# Side-chain recognition between a minibinder and a DNA ligase D domain

The target is the 3'-phosphoesterase domain of DNA ligase D from Streptomyces.

Target sequence: MSSDGAQRFVVQIHDARRMHFDFRLEVDGVLRSWAVPRGPSDNPRDKRLAVPTDDHPLSYRTFEGVIPADEQGGGTVIVWDQGTYRPLGHAPDGSPLPFGESLERGHATFWLDGAKLHGEFALTRFRVGDEEVNPGPEAWLLIKANDRQAVRDRPGTPDPHHARSARSGRTLRQVALAEGRGEDVG

Starting minibinder sequence: SDLYDELNEEQKEVAEDRFESVKLLFNILNAAKLTPEQVKLLKDVIIDQIEDLGPKVKRALIQKMKEKYGDKIENASDAAKEVYYDVMEKFKNQ

Backbone model:
């Protein structure tokens, strides 16, 4: 199946000072991004905090490598998961809701078709200031729906140190060693 | 004594990360207009930040929560107070 006509997603693991997962969805020409400290989970019992971060250019979707320690975001990055997603949201009249609009409303459901993550997920926003002059802090939750793709009898997120890239099959350590030895970079 | 100082570097990084997440969630509980269902969901997310931690990290995180909130929680919103006491009770014997 070609990914043409479907929007893409990526989950990167970033071994920075604070190890985290980055969950990114292609929306209206950018990668809308959340830091997910515990990582996305395919277990519906897991209620994952997702902290919004800056948009990224679409080209960042495929980045694997080492960011120098003295730069912002220094550390090793792997593409743990990648694939396409399909918006599932509908307006009250039953018509399909564009995904960007679902995010603006603070609740978006979507179907992931990745190498690791599969099935229905939801992003739900909690924000101070929707009804105030000065908006305050904002958090999102990333939650797996209880569908056929759900896992219930094991941890829903892998140990990030043992997880392998969907692009290269490499672990964080393998990428760090390859890049640290001065091996070929494109 | 500060239980945080007994942690190794990896454990400190986890504790710091989880404490930042907990602080964000309490800020929202304290300031946002929330339904009872949303309060329960945010409580579950706070518990999620703590529940999988190893015993030393968990105890250190709970100590930091008491240091930050213990004297001030009575001045917080009803939602934040309820969740704080529920969380402290859940992890009382950890």
């Amino acid at each position: 199946m070609s990914s043409d006509g479907a929007q893409r997603f990526v989950v990167q693991i970033h071994d920075a000072r604070r190890m985290h997962f980055d969950f990114r969805l292609e929306v209206d020409g950018v990668l809308r991004s959340w830091a997910v400290p515990r990582g996305p989970s395919d277990n519906p019992r897991d209620k994952r905090l997702a902290v919004p971060t800056d948009d990224h250019p679409l080209s960042y979707r495929t980045f694997e490598g080492v960011i120098p320690a003295d730069e912002q975001g220094g550390g090793t990055v792997i593409v743990w998961d990648q694939g396409t997603y399909r918006p599932l949201g509908h307006a009250p009249d039953g018509s399909p809701l564009p995904f960007g609009e679902s995010l603006e409303r603070g609740h978006a459901t979507f179907w992931l078709d990745g190498a690791k993550l599969h099935g229905e997920f939801a992003l739900t926003r909690f924000r101070v200031g929707d009804e105030e002059v000065n908006p305050g802090p904002e958090a999102w939750l990333l939650i797996k729906a209880n569908d056929r793709q759900a896992v219930r009898d094991r941890p829903g997120t892998p140990d990030p140190h043992h997880a392998r890239s969907a692009r290269s099959g490499r672990t964080l350590r393998q990428v760090a060693l390859a890049e640290g030895r001065g091996e070929d970079v494109g | 004594s500060d239980l945080y100082d007994e942690l190794n570097e990896e454990q400190k990084e986890v504790a710091e990360d989880r404490f930042e997440s907990v602080k964000l969630l309490f800020n929202i509980l304290n300031a946002a207009k929330l339904t009872p269902e949303q309060v329960k969901l945010l409580k579950d997310v706070i518990i999620d930040q703590i529940e999988d931690l190893g015993p030393k990290v968990k105890r250190a995180l709970i100590q930091k929560m008491k240091e930050k909130y213990g004297d001030k929680i009575e001045n917080a919103s009803d939602a934040a107070k309820e969740v704080y006491y529920d969380v402290m009770e859940k992890f009382k014997n950890q």

All structures and outcomes here are computed rather than measured, so each binding effect is a prediction.

## 1. L25F, L34Y and V45Q

In the starting binder, Val45 on helix 2 rests against target Lys47, Leu49 and Leu141, while Leu25 and Leu34 only graze target Leu49 and Phe126, respectively. Think of L25F, L34Y and V45Q together as a large downgrade to predicted binding. The candidate finds no reliable placement on the target. A longer, polar glutamine may fit poorly among leucines, but no single mutation can be blamed. The start remains the working design.

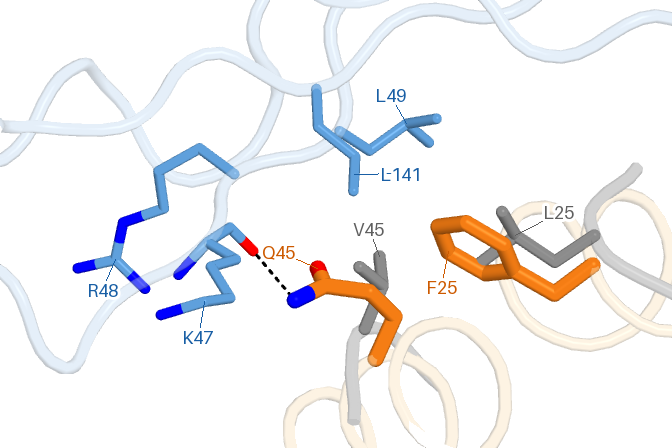
V45Q and L25F near target Lys47, Leu49 and Leu141, with old side chains gray, new ones orange and target residues blue. In every panel, a dashed line is a polar contact in that particular model; only those that persist from model to model count as bonds in the text.

## 2. L24W, A32M and V45Y

This candidate enlarges three contact residues: binder Leu24 on target Ala139, binder Ala32 on target Val128, and again binder Val45. As a result of L24W, A32M and V45Y, predicted affinity decreases sharply. No dependable complex emerges, perhaps because the combined bulk keeps the surfaces from meeting.

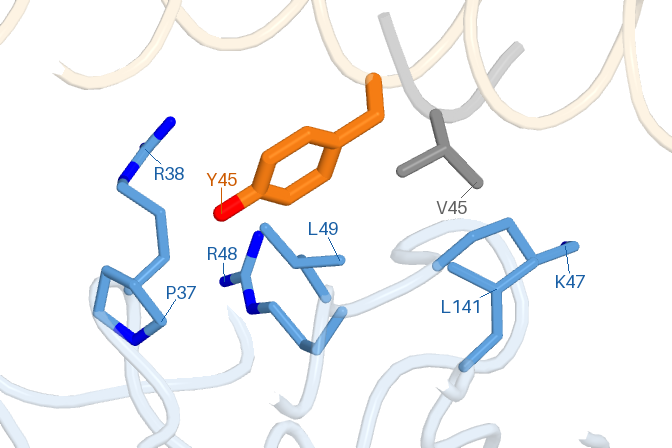
V45Y beside target Lys47, Arg48, Leu49 and Leu141.

## 3. E10Q

Binder Glu10, on helix 1, makes no lasting contact with the target. E10Q is predicted to leave the design about as good a binder. Glutamine also stays clear of the target, so this charge probably matters little to recognition. The working design keeps glutamate.

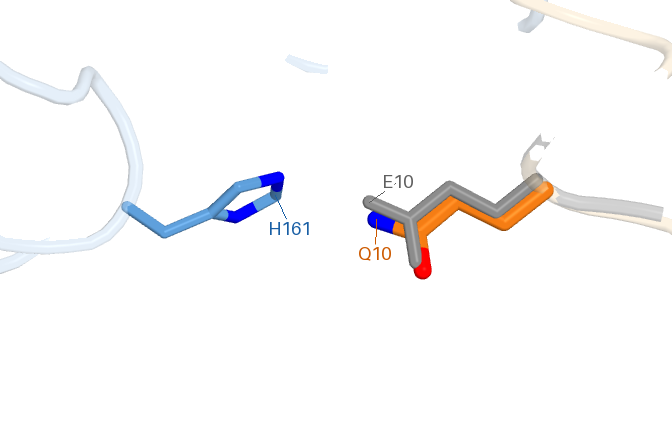
E10Q, shown with target His161.

## 4. D48Y

Binder Asp48, on helix 2, forms salt bridges with target Arg38 and Arg48 and a backbone hydrogen bond to Arg38, though it lies near the like-charged target Asp46. With D48Y, the candidate is predicted to be a far poorer binder than the working design. Tyrosine keeps the hydrogen bond and leans on Asp46, but both salt bridges vanish, as does one between binder Glu16 and target Arg17. Attraction to the arginines appears to outweigh repulsion from the aspartate.

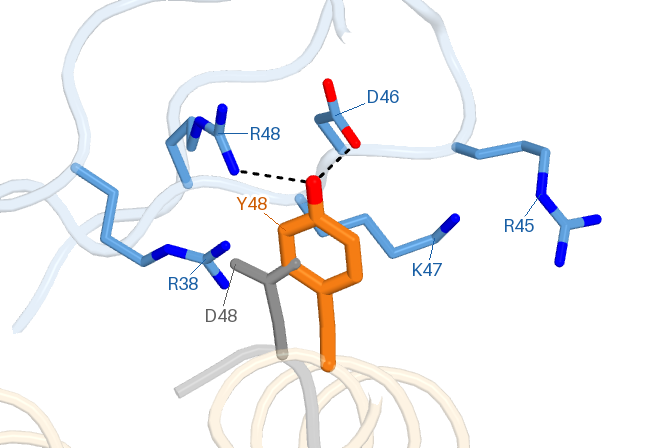
D48Y among target Arg38, Asp46 and Arg48.

## 5. A31G

Binder Ala31, at the end of helix 1, sits against target Val128. The predicted call on A31G is that it enhances binding. Glycine hardly reaches Val128, but binder Asn27 and Leu34 now meet target Pro137 and Phe126, respectively, while binder Ile28 and Val45 release target Ala139 and Leu49. Removing the methyl group may let the helix end settle differently. A31G enters the working design.

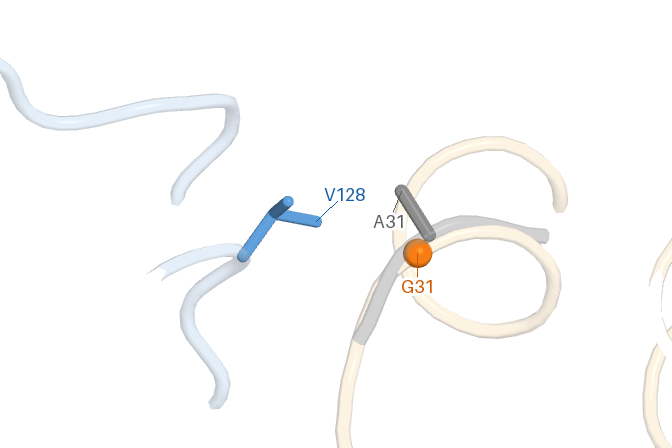
A31G opposite target Val128.

## 6. A32F

Binder Ala32, in the loop after helix 1, lies against target Val128. The A32F variant is expected to be much less able to bind the target. The ring meets target Arg127 instead, and binder Ile28 and Leu34 lose their contacts with target Glu138 and Phe126. A bulky residue here seems to displace its neighbours, and alanine stays.

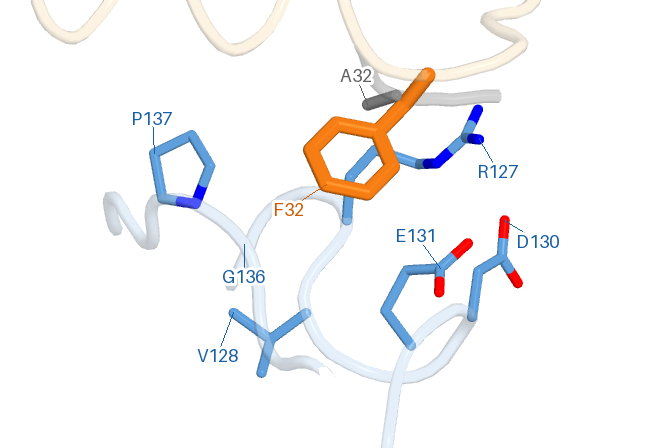
A32F near target Arg127, Val128 and Pro137.

## 7. E13D, D17F and D52K

On binder helix 1, Glu13 just brushes target Arg17, and Asp17 just brushes target Arg18 and Pro37. The binder's loop residue Asp52 forms a salt bridge with target Arg38. Think of E13D, D17F and D52K together as an upgrade to predicted binding.

Binder Asp13 now packs against target Arg17 and pairs with its charge, while binder Phe17 covers target Arg18, His20 and Pro37. Binder Leu24 gains target Pro137, and binder Leu25 and Val45 gain target Leu49. The new lysine gives up the salt bridge. An aromatic ring suits the faces of histidine and proline, so better anchoring of helix 1 plausibly covers that loss, although this candidate cannot apportion the credit. All three mutations are carried forward.

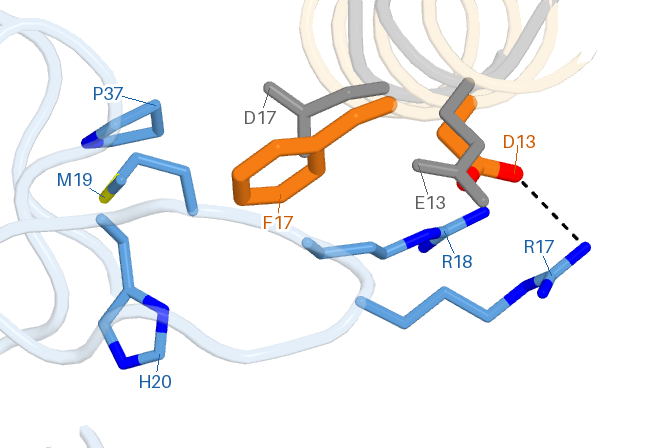
D17F and E13D with target Arg17, Arg18, His20 and Pro37.

## 8. D44W

Binder Asp44, on helix 2, has only a glancing contact with target Lys47. D44W leaves the design a weaker binder in the prediction. Tryptophan spreads over target Arg45, Asp46 and Lys47, while binder Leu24 loses target Pro137. Covering charged, well-hydrated residues with a large ring may cost more than it returns. The mutation is dropped.

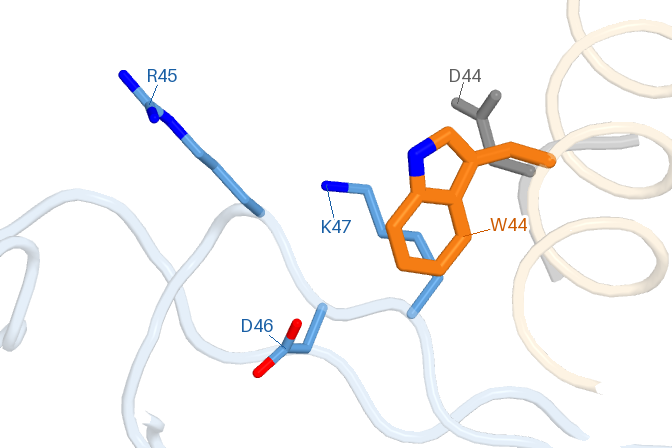
D44W alongside target Arg45, Asp46 and Lys47.

## 9. A32K

In the working design, Ala32 now only skims target Arg127 and Val128. As a result of A32K, computed affinity decreases. Lysine scarcely reaches Arg127, binder Leu24 and Asn27 both lose target Pro137, and binder Ile28 loses target Glu138. As with phenylalanine, size probably disturbs the nearby packing, and a positive charge beside arginine may add to the cost.

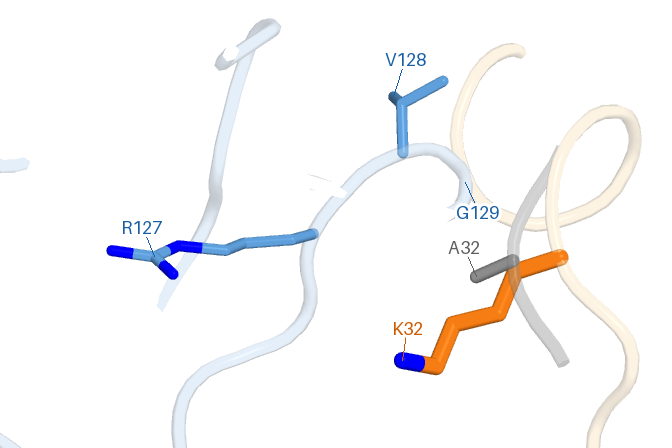
A32K near target Arg127, Val128 and Gly129.

## 10. L25M, L41A and V45F

Binder Leu25 contacts target Leu49, binder Leu41 contacts target Lys47, Phe126 and Leu141, and binder Val45 contacts target Lys47, Leu49 and Leu141. With L25M, L41A and V45F, the candidate is predicted to be a far poorer binder than the working design. Modelling yields no trustworthy bound arrangement. A cavity at binder position 41 and crowding at 45 are both plausible causes, but the effects are not separated.

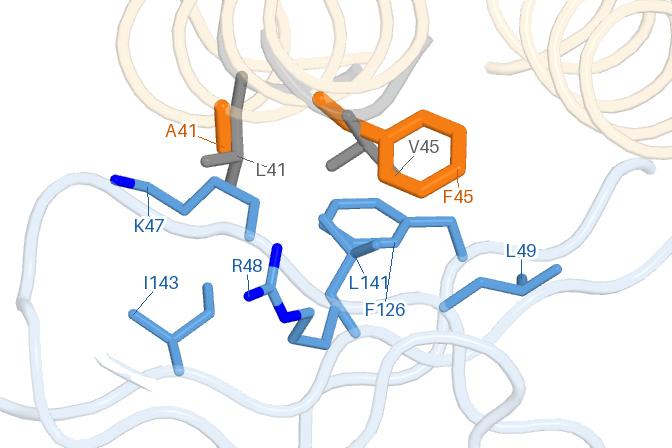
V45F and L41A with target Lys47, Leu49, Phe126 and Leu141.

## 11. L41K

Here binder Leu41, which joins helix 2 to target Lys47, Phe126 and Leu141, changes alone. The predicted call on L41K is that it greatly reduces binding. The candidate has no well-defined position on the target. Lysine would presumably bury a charge against hydrophobic side chains and beside another lysine, so this site appears to need a nonpolar partner.

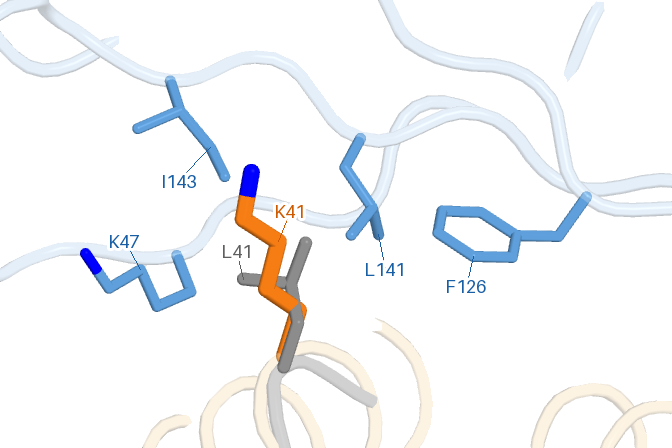
L41K, superimposed on the working design's pose, with target Lys47, Phe126 and Leu141.

## 12. F17P, D44A and Q49N

Binder Phe17 lies on target Arg18, His20 and Pro37. On binder helix 2, Asp44 grazes target Lys47 and Gln49 rests on target Leu49. The variant with F17P, D44A and Q49N is expected to be less able to bind.

Proline retains only target Arg18, which binder Glu16 now also touches, while the alanine and asparagine make little or no contact. Binder Leu24 loses target Pro137, and binder Leu25 and Val45 lose target Leu49. Losing the ring and straining the helix with proline are likely contributors, though the other mutations may share the cost. None is kept.

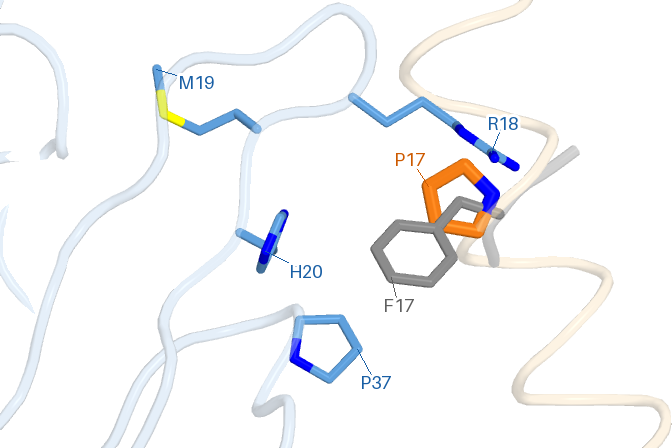
F17P facing target Arg18, His20 and Pro37.

## 13. D13E

Binder Asp13 packs against target Arg17 and forms a salt bridge with it, and D13E restores the starting residue. Think of D13E as a downgrade to predicted binding. Glutamate makes the same interactions, so the contacts do not explain the result. The shorter aspartate may lose less conformational freedom on pairing, and it stays in the working design.

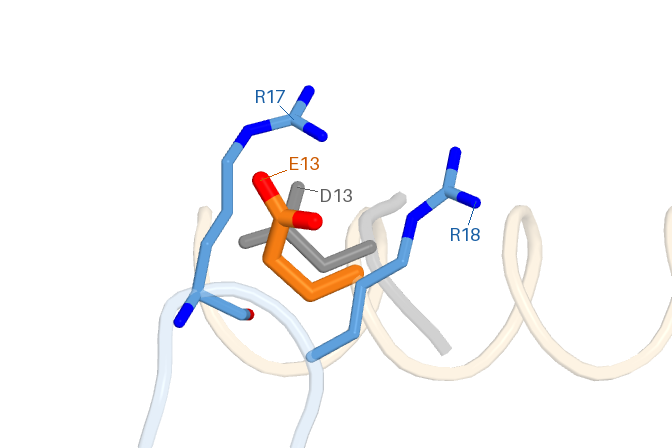
D13E beside target Arg17 and Arg18.

## 14. I28H, V45I and D48G

Binder Ile28, on helix 1, touches target Phe126, Arg127, Pro137 and Glu138. Binder Val45 sits on target Lys47, Leu49 and Leu141, and binder Asp48 bridges target Arg38 and Arg48. As a result of I28H, V45I and D48G, predicted affinity decreases steeply. No credible complex is obtained. Removing the carboxylate is a reasonable suspect given candidate 4, but the more polar histidine and larger isoleucine could also contribute.

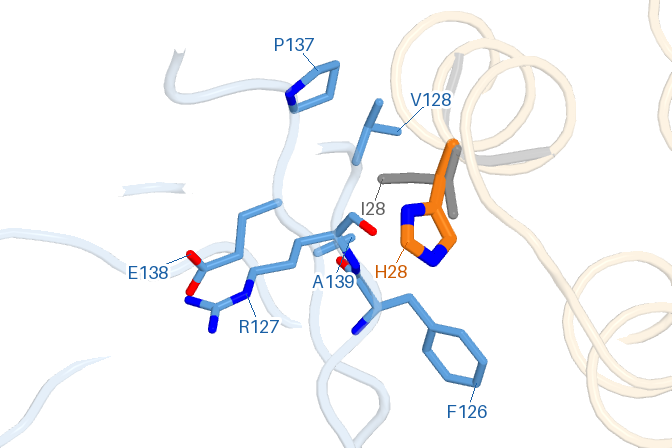
I28H, superimposed on the working design's pose, with target Phe126, Arg127, Pro137 and Glu138.

## 15. D48Y in the current working design

Binder Asp48 still pairs with target Arg38 and Arg48, but binder Asp52, which also paired with Arg38 at the start, is now lysine. D48Y is predicted to leave the design a much weaker binder. The backbone hydrogen bond survives without the salt bridges. Binder Asp13 stops packing against target Arg17, and binder Leu25 and Val45 leave target Leu49. A large loss in two backgrounds suggests that the acid is an anchor.

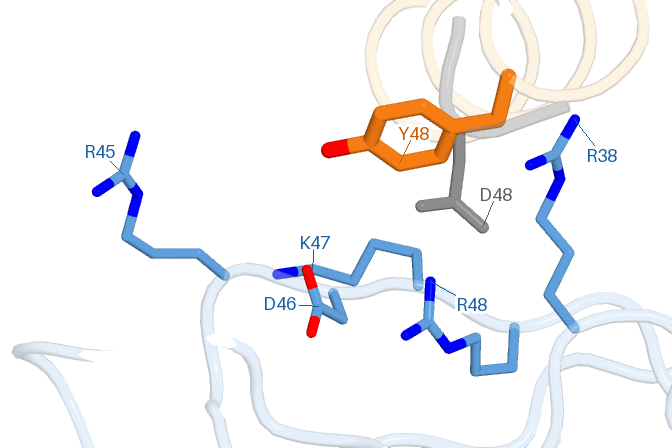
D48Y with target Arg38, Asp46 and Arg48.

## 16. V45A

Binder Val45, against target Lys47, Leu49 and Leu141, has so far been replaced only by larger residues and only alongside other mutations. With V45A alone, the candidate is predicted to be a better binder than the working design. Alanine keeps only Leu141, and binder Leu41 loses its own contact with that target residue, so no new contact explains the gain. A smaller side chain may ease crowding, and alanine suits a helix better than branched valine does. V45A joins the working design.

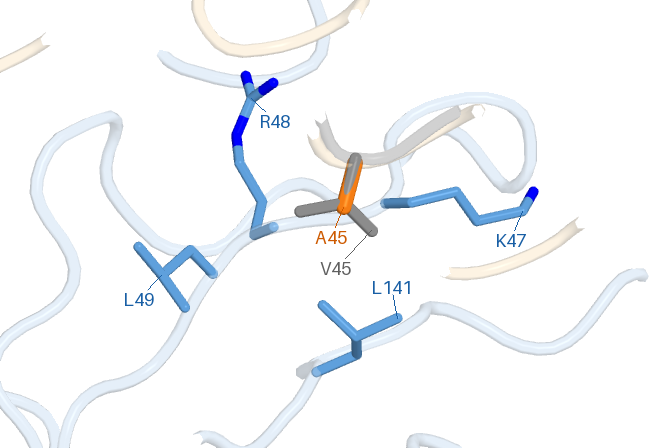
V45A near target Lys47, Leu49 and Leu141.

## 17. Q49M

Binder Gln49 now makes only marginal contact with target Pro37, Arg38 and Leu49. The predicted call on Q49M is that it does essentially nothing to binding. Methionine settles against target Arg38 and Leu49, and binder Asp48 adds packing with Arg38. Why these contacts bring no benefit is unclear, and glutamine is retained.

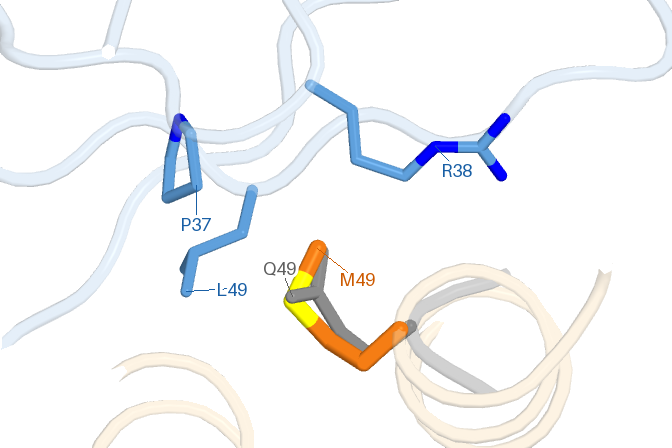
Q49M with target Pro37, Arg38 and Leu49.

## 18. L24E

Binder Leu24, on helix 1, rests on target Ala139. The L24E variant is expected to be far less able to bind the target. It adopts no convincing bound orientation. Glutamate would probably have to shed water against a nonpolar surface that cannot compensate its charge, and the working design keeps leucine.

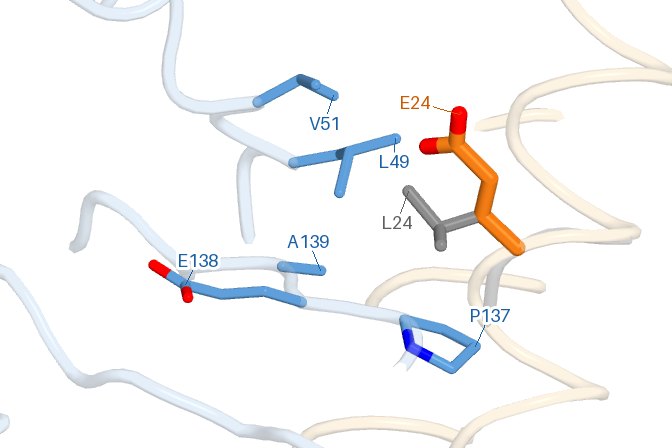
L24E, superimposed on the working design's pose, with target Val51, Pro137 and Ala139.

## The resulting design

The best design overall is candidate 16, which carries E13D, D17F, A31G, V45A and D52K. It is predicted to bind far better than the start, and its interface is modelled with confidence.

Final sequence: SDLYDELNEEQKDVAEFRFESVKLLFNILNGAKLTPEQVKLLKDAIIDQIEKLGPKVKRALIQKMKEKYGDKIENASDAAKEVYYDVMEKFKNQ

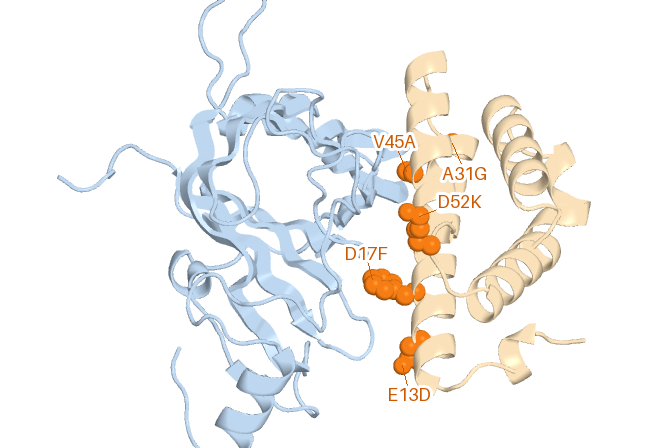
The final complex, with the target pale blue, the binder pale orange and side chains that differ from the start as orange spheres.

## What this target wants from a binder

The predictions favor a hydrophobic centre laid across the target's strands. Binder Leu24, Leu25, Ile28, Leu41, Leu42 and Ala45 together cover target Leu49, Phe126, Ala139 and Leu141. The evidence for nonpolar side chains is clearest at binder positions 24 and 41, where a single charged substitution causes a large predicted loss.

Beside this centre, they favor acids matched to arginines: binder Asp48 with target Arg38 and Arg48, and aspartate in preference to glutamate at binder position 13, opposite target Arg17. An aromatic residue at binder position 17, against target Arg18, His20 and Pro37, also appears useful, although it is never varied alone. The separate value of binder Lys52 is unknown.

Small side chains fare best among those modelled at binder positions 31, 32 and 45, with glycine at the first and alanine at the other two. The predictions argue against bulk at position 32, tryptophan at 44, charge in the hydrophobic centre and loss of the acid at 48, even where the replacement makes new contacts of its own.